Client: What chemical problem does this site pose for an antibody?

Consultant: The target, a DUF4398 domain-containing protein from unclassified Betaproteobacteria, presents a mostly helical surface with acidic and basic side chains scattered among hydrophobic ones. A binder has to cover the greasy parts without stranding a charge. All the structures and outcomes here are computed, and none has been tested experimentally.

Client: The target sequence is: MISIFRRLTFIFLISQLTTISAFGQSDIQNRAESALAEARSLNEKARIGGARWIIAEEHLLAAEELVSNQLYSDGLETANKAIHFFTLGLKQKKEPLYEHR

The starting antibody Fv is: VH: DVQLQESGPSLVKPSQTLSLTCSVTGDSITSGAWSWIRKFPGNRLEYMGYVLDSGNTYYNPSLKSRISITRDTSKNQYYLDLNSVTTEDTATYYCANNNKNYWGQGTLVTVSA VL: DIVLTQSPATLSVTPGNSVSLSCRASQSVENMFHWYQQKSHESPRLLIKYVSILESGIPSRFSGSGSGTDFTLSINSVETEDFGMYFCQQRKSLPATFGGGTKLEIK

The two are predicted to dock like this:
């Protein structure tokens, strides 16, 4: 009884410590994951519209790797750059001045 | 299991056009960016250009009007044409997709009279 | 173009010792920076992507660090299979560019 309770408490405390660490990162993690989701949506629009730049794709791939490795601040910054480059590609396709690839 | 294989002549005369083929198996060239990269004697690497899944191309400004990259999606092949070559174009030529970490084995092309 | 300057050009090392290779960019490449190894008669092999992320299948004795313009590849306890050329690459700006390479050779 006491031994099982202490093990469950220990498992719970480890879970709480993991959760507390995640809460300490929850804002930056949530923002990074949200930016990544937006970048993925723009990637699909750019793919369908024939407006996808290699630089935009490279930034999205980088953001995926950074976030999956829990580097959330770098992941967020990189995802925002992917969003920017996808947006430029889509804008240039609608209002072409010259090829920027 | 993805494989990229370069093919073409190993010797080209100055002023001629260097033409290479990259044959791709295990993935479609209609997905991603497909590149040509060359390595000069002395180990300098140069990113020459790529063709996108849309068919649009990017060329390194250093190669400007001399380079053309095309593809044949029915054969799953893409091509390099480099016009007006000189001995300074002697290099090992690689086809590659850096985003997917694919590299061909490379082919040495010598430009010599 | 972004110029990547690698140093030293050649690094002689006895197996079992540790080494560091330097790559400096002419302007910030942020985290869009990669390390490749190339042995004689082989294609380049990706070691480290995005500054510090080890590519699958690469031994853990390889590591990468740095930011912005100053980057380091470290090899802890060099093994005989590690000798060859090492290149850095940036893909932040077009055209993508490579460093001039560092040759790692047996002392």
């Amino acid at each position: 009884m006491i031994s099982i309770f202490r093990r469950l408490t220990f498992i719970f405390l480890i879970s709480q410590l993991t959760t507390i660490s995640a809460f300490g990162q929850s804002d930056i993690q949530n923002r990074a994951e949200s930016a990544l989701a937006e970048a993925r949506s723009l990637n699909e629009k750019a793919r369908i519209g024939g407006a996808r730049w290699i630089i935009a794709e490279e930034h999205l791939l980088a953001a995926e790797e950074l976030v999956s490795n829990q580097l959330y601040s770098d992941g967020l910054e990189t995802a925002n750059k992917a969003i920017h480059f996808f947006t430029l590609g889509l804008k240039q396709k609608k209002e072409p001045l010259y090829e920027h690839r | 299991d993805v494989q990229l294989q370069e093919s073409g002549p190993s010797l080209v005369k100055p002023s001629q056009t260097l033409s290479l083929t990259c044959s791709v198996t295990g993935d479609s060239i209609t997905s991603g960016a497909w590149s040509w990269i060359r390595k000069f004697p002395g180990n300098r690497l140069e990113y020459m250009g790529y063709v996108l899944d849309s068919g649009n191309t990017y060329y390194n400004p250093s190669l400007k009007s001399r380079i053309s990259i095309t593809r044949d999606t029915s054969k799953n092949q893409y091509y390099l044409d480099l016009n007006s070559v000189t001995t300074e174009d002697t290099a090992t030529y690689y086809c590659a997709n850096n985003n997917k970490n694919y590299w061909g084995q490379g082919t040495l092309v010598t430009v010599s009279a | 173009d972004i110029v990547l300057t690698q140093s030293p050009a050649t690094l002689s090392v006895t197996p079992g010792n540790s080494v560091s290779l330097s790559c400096r960019a002419s302007q910030s490449v942020e985290n869009m920076f990669h390390w490749y190894q190339q042995k004689s008669h082989e294609s380049p092999r990706l070691l480290i992507k995005y500054v510090s992320i080890l590519e699958s299948g690469i031994p853990s004795r390889f590591s990468g660090s740095g930011s912005g313009t100053d980057f380091t590849l470290s090899i802890n306890s060099v093994e005989t299979e590690d000798f060859g050329m090492y290149f850095c690459q940036q893909r932040k700006s077009l055209p993508a560019t490579f460093g001039g390479g560092t040759k790692l050779e047996i002392k």

Consultant: H: marks the binder's heavy chain and L: its light chain, each numbered sequentially, while target residues have no prefix. Each mutant is compared with the template, the best design so far.

Client: Take I to L at position L:53 with R to H at position L:91. L:I53 rests against E65 and N69, and L:R91 forms a salt bridge with E58. What is the expected effect?

Consultant: Binding is expected to diminish, and the mutant has no reliable pose. Histidine is shorter and mostly neutral, so it probably gives up the salt bridge, though either edit could be responsible.

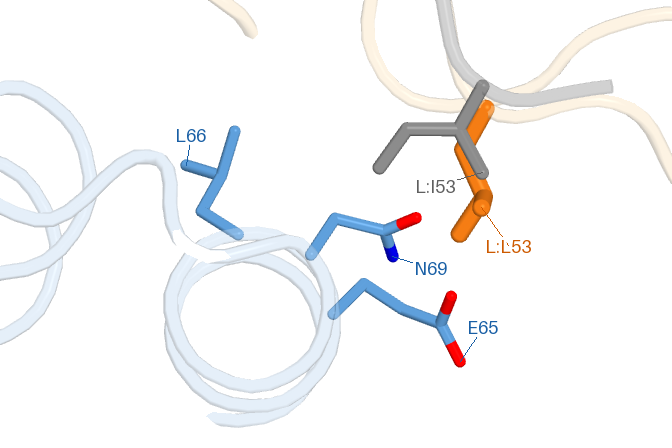
I to L at position L:53, overlaid on the template's pose near E65, L66 and N69, with the old side chain gray, the new one orange and target residues blue. Each close-up shows one of several predicted models, with close polar atoms joined by dashes; the text counts only contacts that most of the models share.

Client: How is the favourability of binding affected by Y to W at position H:50 with Y to A at position L:50? The heavy-chain tyrosine touches I54, the light-chain one A62 and E65.

Consultant: It is predicted to go down, with no dependable placement on the target. Tryptophan may crowd I54, or alanine may leave a gap over A62.

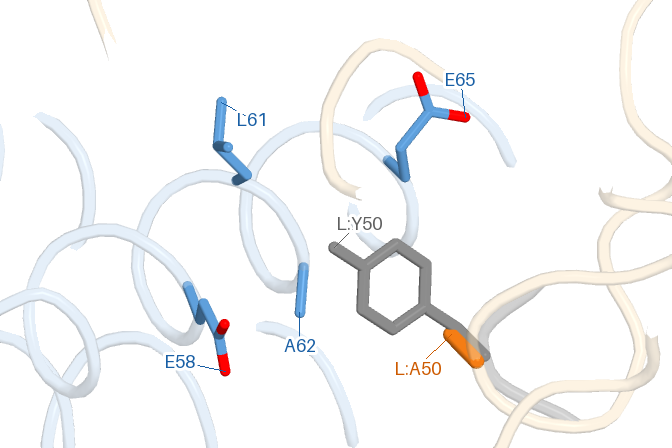
Y to A at position L:50, overlaid on the template's pose near L61, A62 and E65.

Client: H:D53, in CDR-H2, makes a salt bridge with the target's loop residue R52. Where does D to R at position H:53 stand, combined with I to Q at position L:53, beside E65 and N69?

Consultant: Far behind the template in predicted binding, and its pose is uncertain. Facing R52 with another arginine would turn attraction into repulsion, although the glutamine may contribute too.

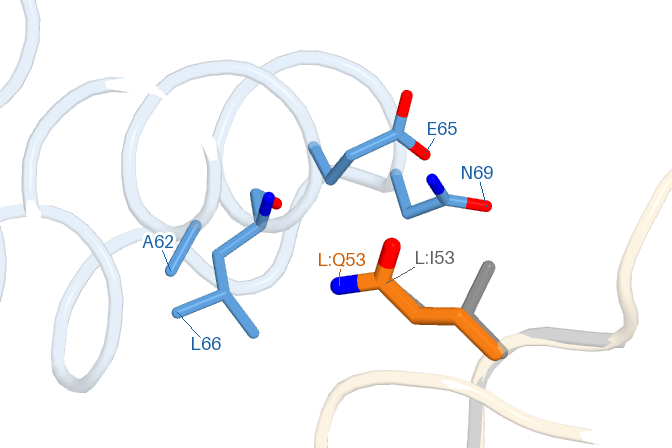
I to Q at position L:53, overlaid on the template's pose near E65, L66 and N69.

Client: L:N31, in CDR-L1, hydrogen-bonds to T78. Does N to F at position L:31 enhance affinity?

Consultant: No, predicted affinity is comparable, so the template stays. The ring lies against L66 and D74, and that packing seems to repay the lost hydrogen bond without surpassing it.

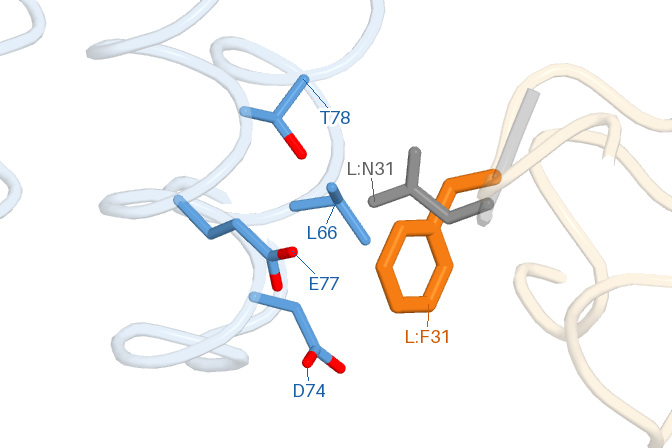
N to F at position L:31, with L66, D74 and T78.

Client: Does D to T at position H:53, the partner of R52, improve complementarity?

Consultant: No, modelled binding worsens greatly, and no trustworthy pose emerges. Threonine is polar but uncharged. Since this edit stands alone, it suggests that the aspartate's salt bridge is an important anchor.

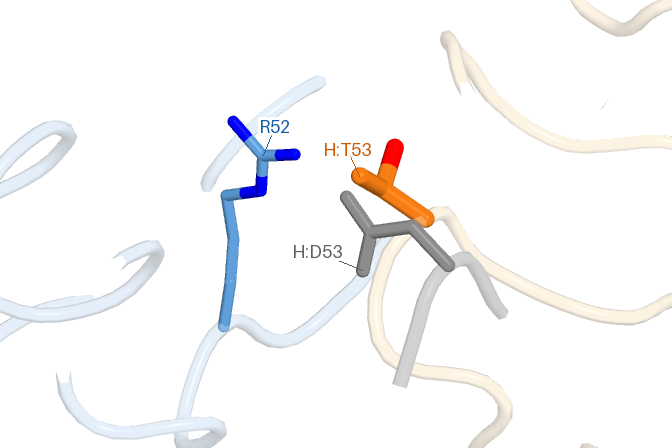
D to T at position H:53, overlaid on the template's pose near R52.

Client: What should I expect from L to F at position H:52 with I to Y at position L:53? H:L52 only grazes R52 and I54, while L:I53 meets E65 and N69.

Consultant: Binding is expected to diminish sharply, with no clear docking arrangement. Both edits add a bulky ring, so crowding is plausible, but I cannot say at which position.

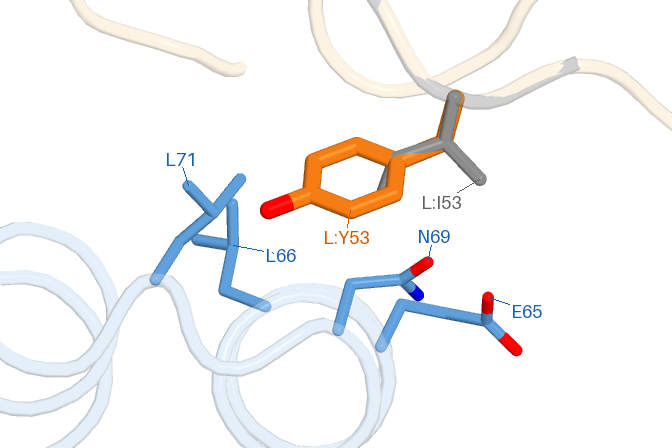
I to Y at position L:53, overlaid on the template's pose near E65, L66, N69 and L71.

Client: In CDR-L2, L:S52 brushes L71, next to L:I53 on E65 and N69. How does favourability respond to S to A at position L:52 with I to A at position L:53?

Consultant: It goes down in the prediction, and the pose is unresolved. Trimming isoleucine removes much more contact surface than trimming serine, making it the likelier cause, though the two are not separated.

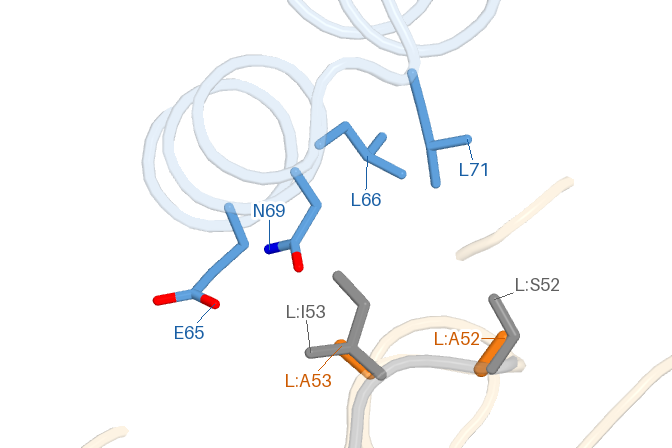
S to A at position L:52 and I to A at position L:53, overlaid on the template's pose near E65, N69 and L71.

Client: Where does Y to F at position L:50 stand on its own? That tyrosine covers A62 and E65.

Consultant: About level with the template in predicted binding, so it is not adopted. Phenylalanine keeps those contacts and also touches L61. The hydroxyl appears dispensable, which points to a mainly nonpolar role.

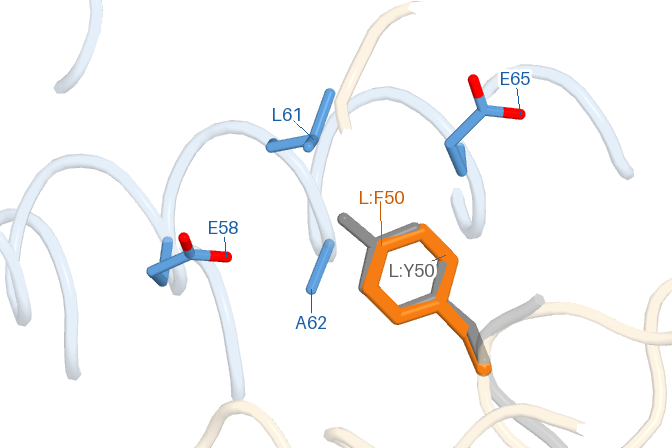
Y to F at position L:50, with L61, A62 and E65.

Client: L:E30 forms a salt bridge with K81, and the framework residue L:K49 forms one with E65. Is affinity enhanced by E to I at position L:30 with K to N at position L:49?

Consultant: No, predicted affinity is greatly diminished, and the binder finds no convincing position. Both replacements are neutral, so the likely cost is the lost charge pairing, in unknown shares.

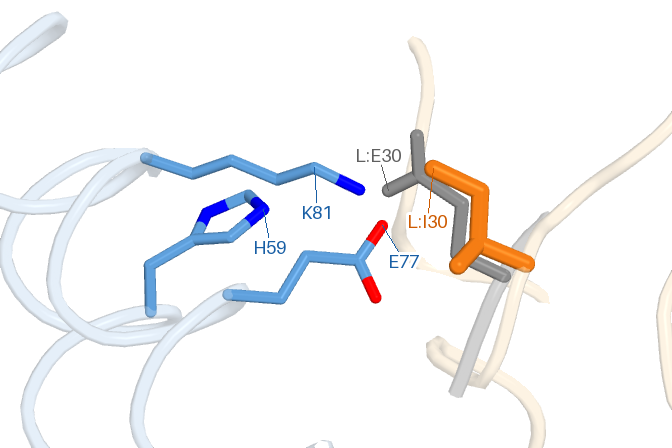
E to I at position L:30, overlaid on the template's pose near H59, E77 and K81.

Client: Does Y to M at position L:50, over A62 and E65, improve the fit?

Consultant: No, computed binding worsens. Methionine retains only the contact with A62. Its slender, flexible chain probably covers the helix less well than a ring, so being hydrophobic seems insufficient.

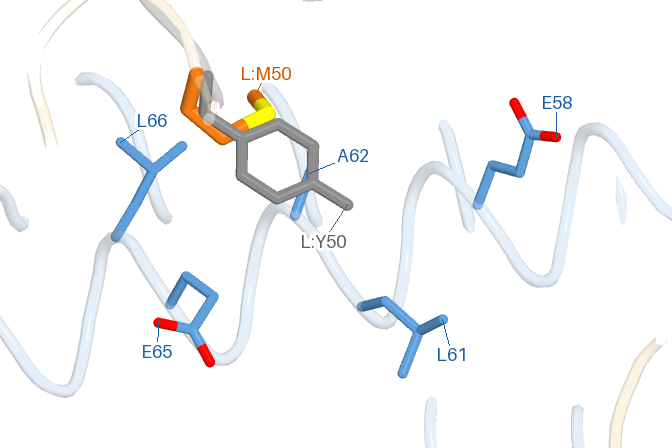
Y to M at position L:50, with A62, E65 and L66.

Client: What is the expected effect of Y to L at position H:58 with Y to K at position L:50? H:Y58 has no lasting contact with the target, whereas L:Y50 lies on A62 and E65.

Consultant: Binding is expected to fall steeply, with no credible pose. Despite the acids nearby, lysine may pay for burying its charge against A62. The heavy-chain edit could also unsettle its own loop.

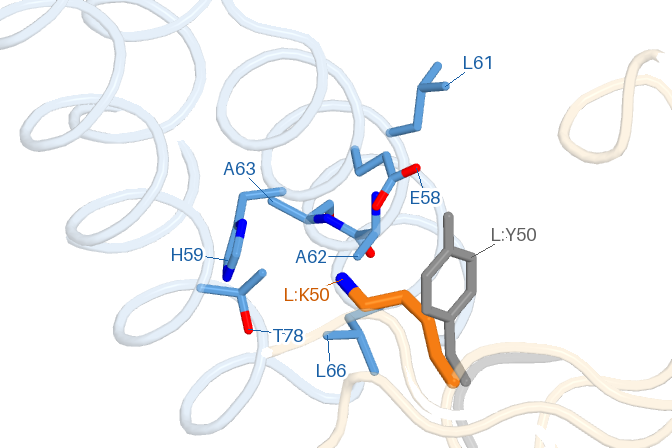
Y to K at position L:50, overlaid on the template's pose near E58, L61, A62 and L66.

Client: How is favourability affected by Y to I at position L:50, again at A62 and E65?

Consultant: It is predicted to go up, and this mutant becomes the template. Isoleucine keeps both contacts and adds L66. Its compact, branched shape likely nestles against the helix better than a flat ring or a flexible methionine.

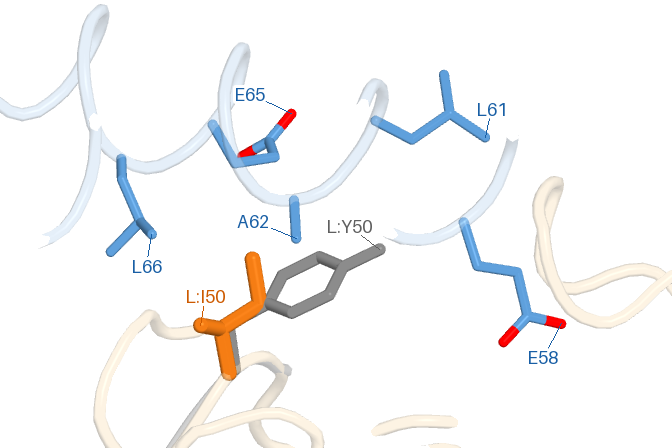
Y to I at position L:50, with A62, E65 and L66.

Client: H:N99, in CDR-H3, leans on L61. Where does N to Q at position H:99 stand?

Consultant: Ahead of the template in predicted binding, so it is carried forward with L:I50. Glutamine still touches L61, and now packs against E58 and hydrogen-bonds to it. The extra methylene probably brings the amide within reach, apparently outweighing a contact lost between L:L94 and I55.

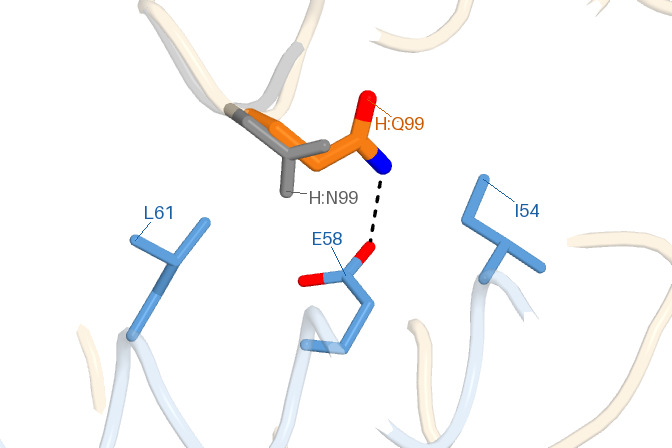
N to Q at position H:99, with I54, E58 and L61.

Client: Does D to P at position H:53, opposite R52 in their salt bridge, give enhanced affinity?

Consultant: No, predicted affinity is much diminished, and the pose cannot be trusted. Proline may distort the loop, but what it shares with threonine and arginine is the missing negative charge, the simplest explanation for all three.

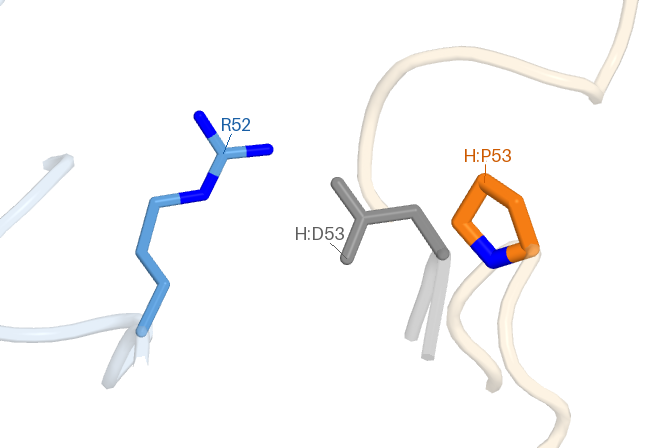
D to P at position H:53, overlaid on the template's pose near R52.

Client: Is complementarity improved by L to Y at position H:52 with E to D at position L:30? The leucine hardly reaches R52 and I54, and the glutamate pairs with K81.

Consultant: Yes, modelled binding improves, and both edits join the template. H:Y52 packs against R52, W53 and I54 and hydrogen-bonds to R52 and E57, while L:D30 preserves the salt bridge. The new contacts suggest a role for tyrosine, but neither edit is isolated. The earlier phenylalanine lacked a hydroxyl and came with a different second edit, so that comparison cannot settle it.

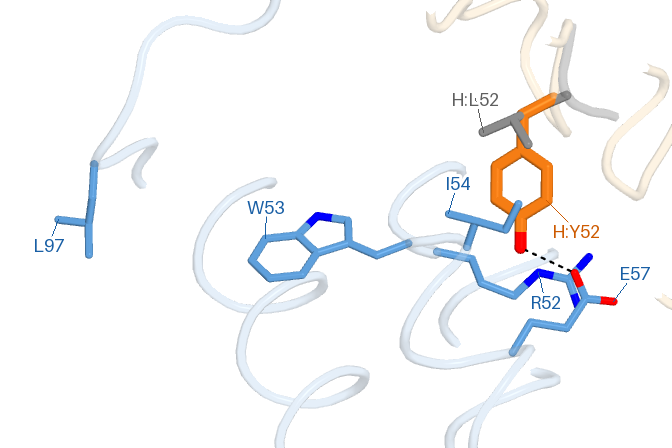
L to Y at position H:52, with R52, W53, I54 and E57.

Client: L:M32 sits against E58, H59 and A62. What is the expected effect of M to E at position L:32?

Consultant: Binding is expected to diminish, so methionine stays. Glutamate loses H59 and A62 and brings its negative charge close to E58, probably adding repulsion to poorer packing.

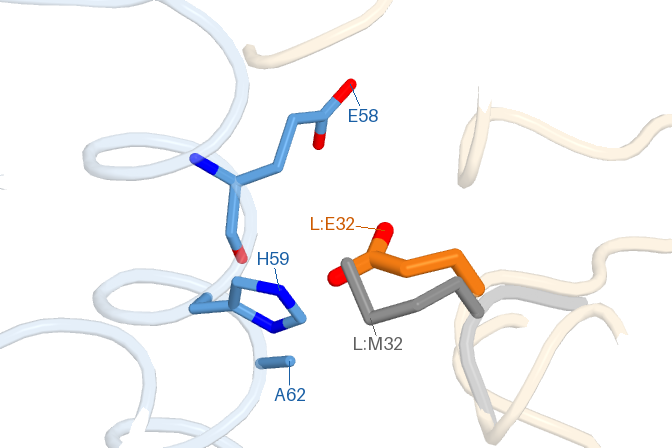
M to E at position L:32, with E58, H59 and A62.

Client: Which design is best overall?

Consultant: The one carrying L:I50, H:Q99, H:Y52 and L:D30. It is predicted to bind far better than the start, with a confidently modelled interface. Its sequence is: VH: DVQLQESGPSLVKPSQTLSLTCSVTGDSITSGAWSWIRKFPGNRLEYMGYVYDSGNTYYNPSLKSRISITRDTSKNQYYLDLNSVTTEDTATYYCANNQKNYWGQGTLVTVSA VL: DIVLTQSPATLSVTPGNSVSLSCRASQSVDNMFHWYQQKSHESPRLLIKIVSILESGIPSRFSGSGSGTDFTLSINSVETEDFGMYFCQQRKSLPATFGGGTKLEIK

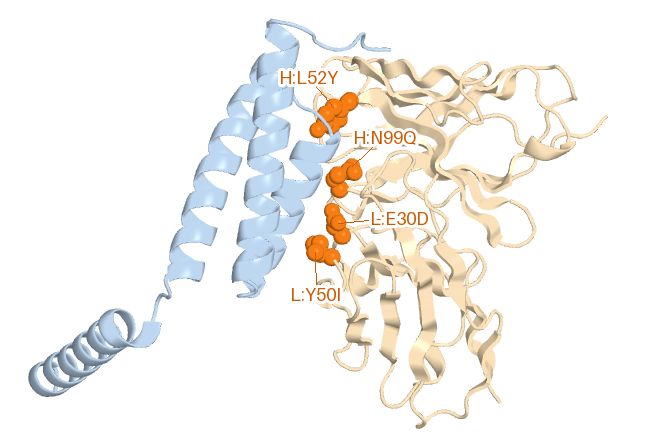
The whole final complex, with the target pale blue, the binder pale orange and side chains that differ from the start as orange spheres.

Client: So what does this target want from a binder?

Consultant: The predictions favor matched charges around close packing. The clearest case is aspartate at H:53 for R52. The best design also pairs an acid at L:30 with K81, L:K49 with E65 and L:R91 with E58, though those positions change only in double mutants.

For packing, they favor isoleucine at L:50 against A62 and L66, and methionine at L:32 over H59 and A62. L:I53 is worth keeping, since every mutant replacing it falls behind, always alongside another edit. H:A33, H:Y50 and L:L94 surround I54. Where polar and nonpolar groups meet, they favor side chains that both pack and hydrogen-bond: glutamine at H:99 and probably tyrosine at H:52. L:31 accepts asparagine or phenylalanine.

They argue against removing salt bridges, putting an acid at L:32 beside E58, or using methionine at L:50, where alanine and lysine are also suspect.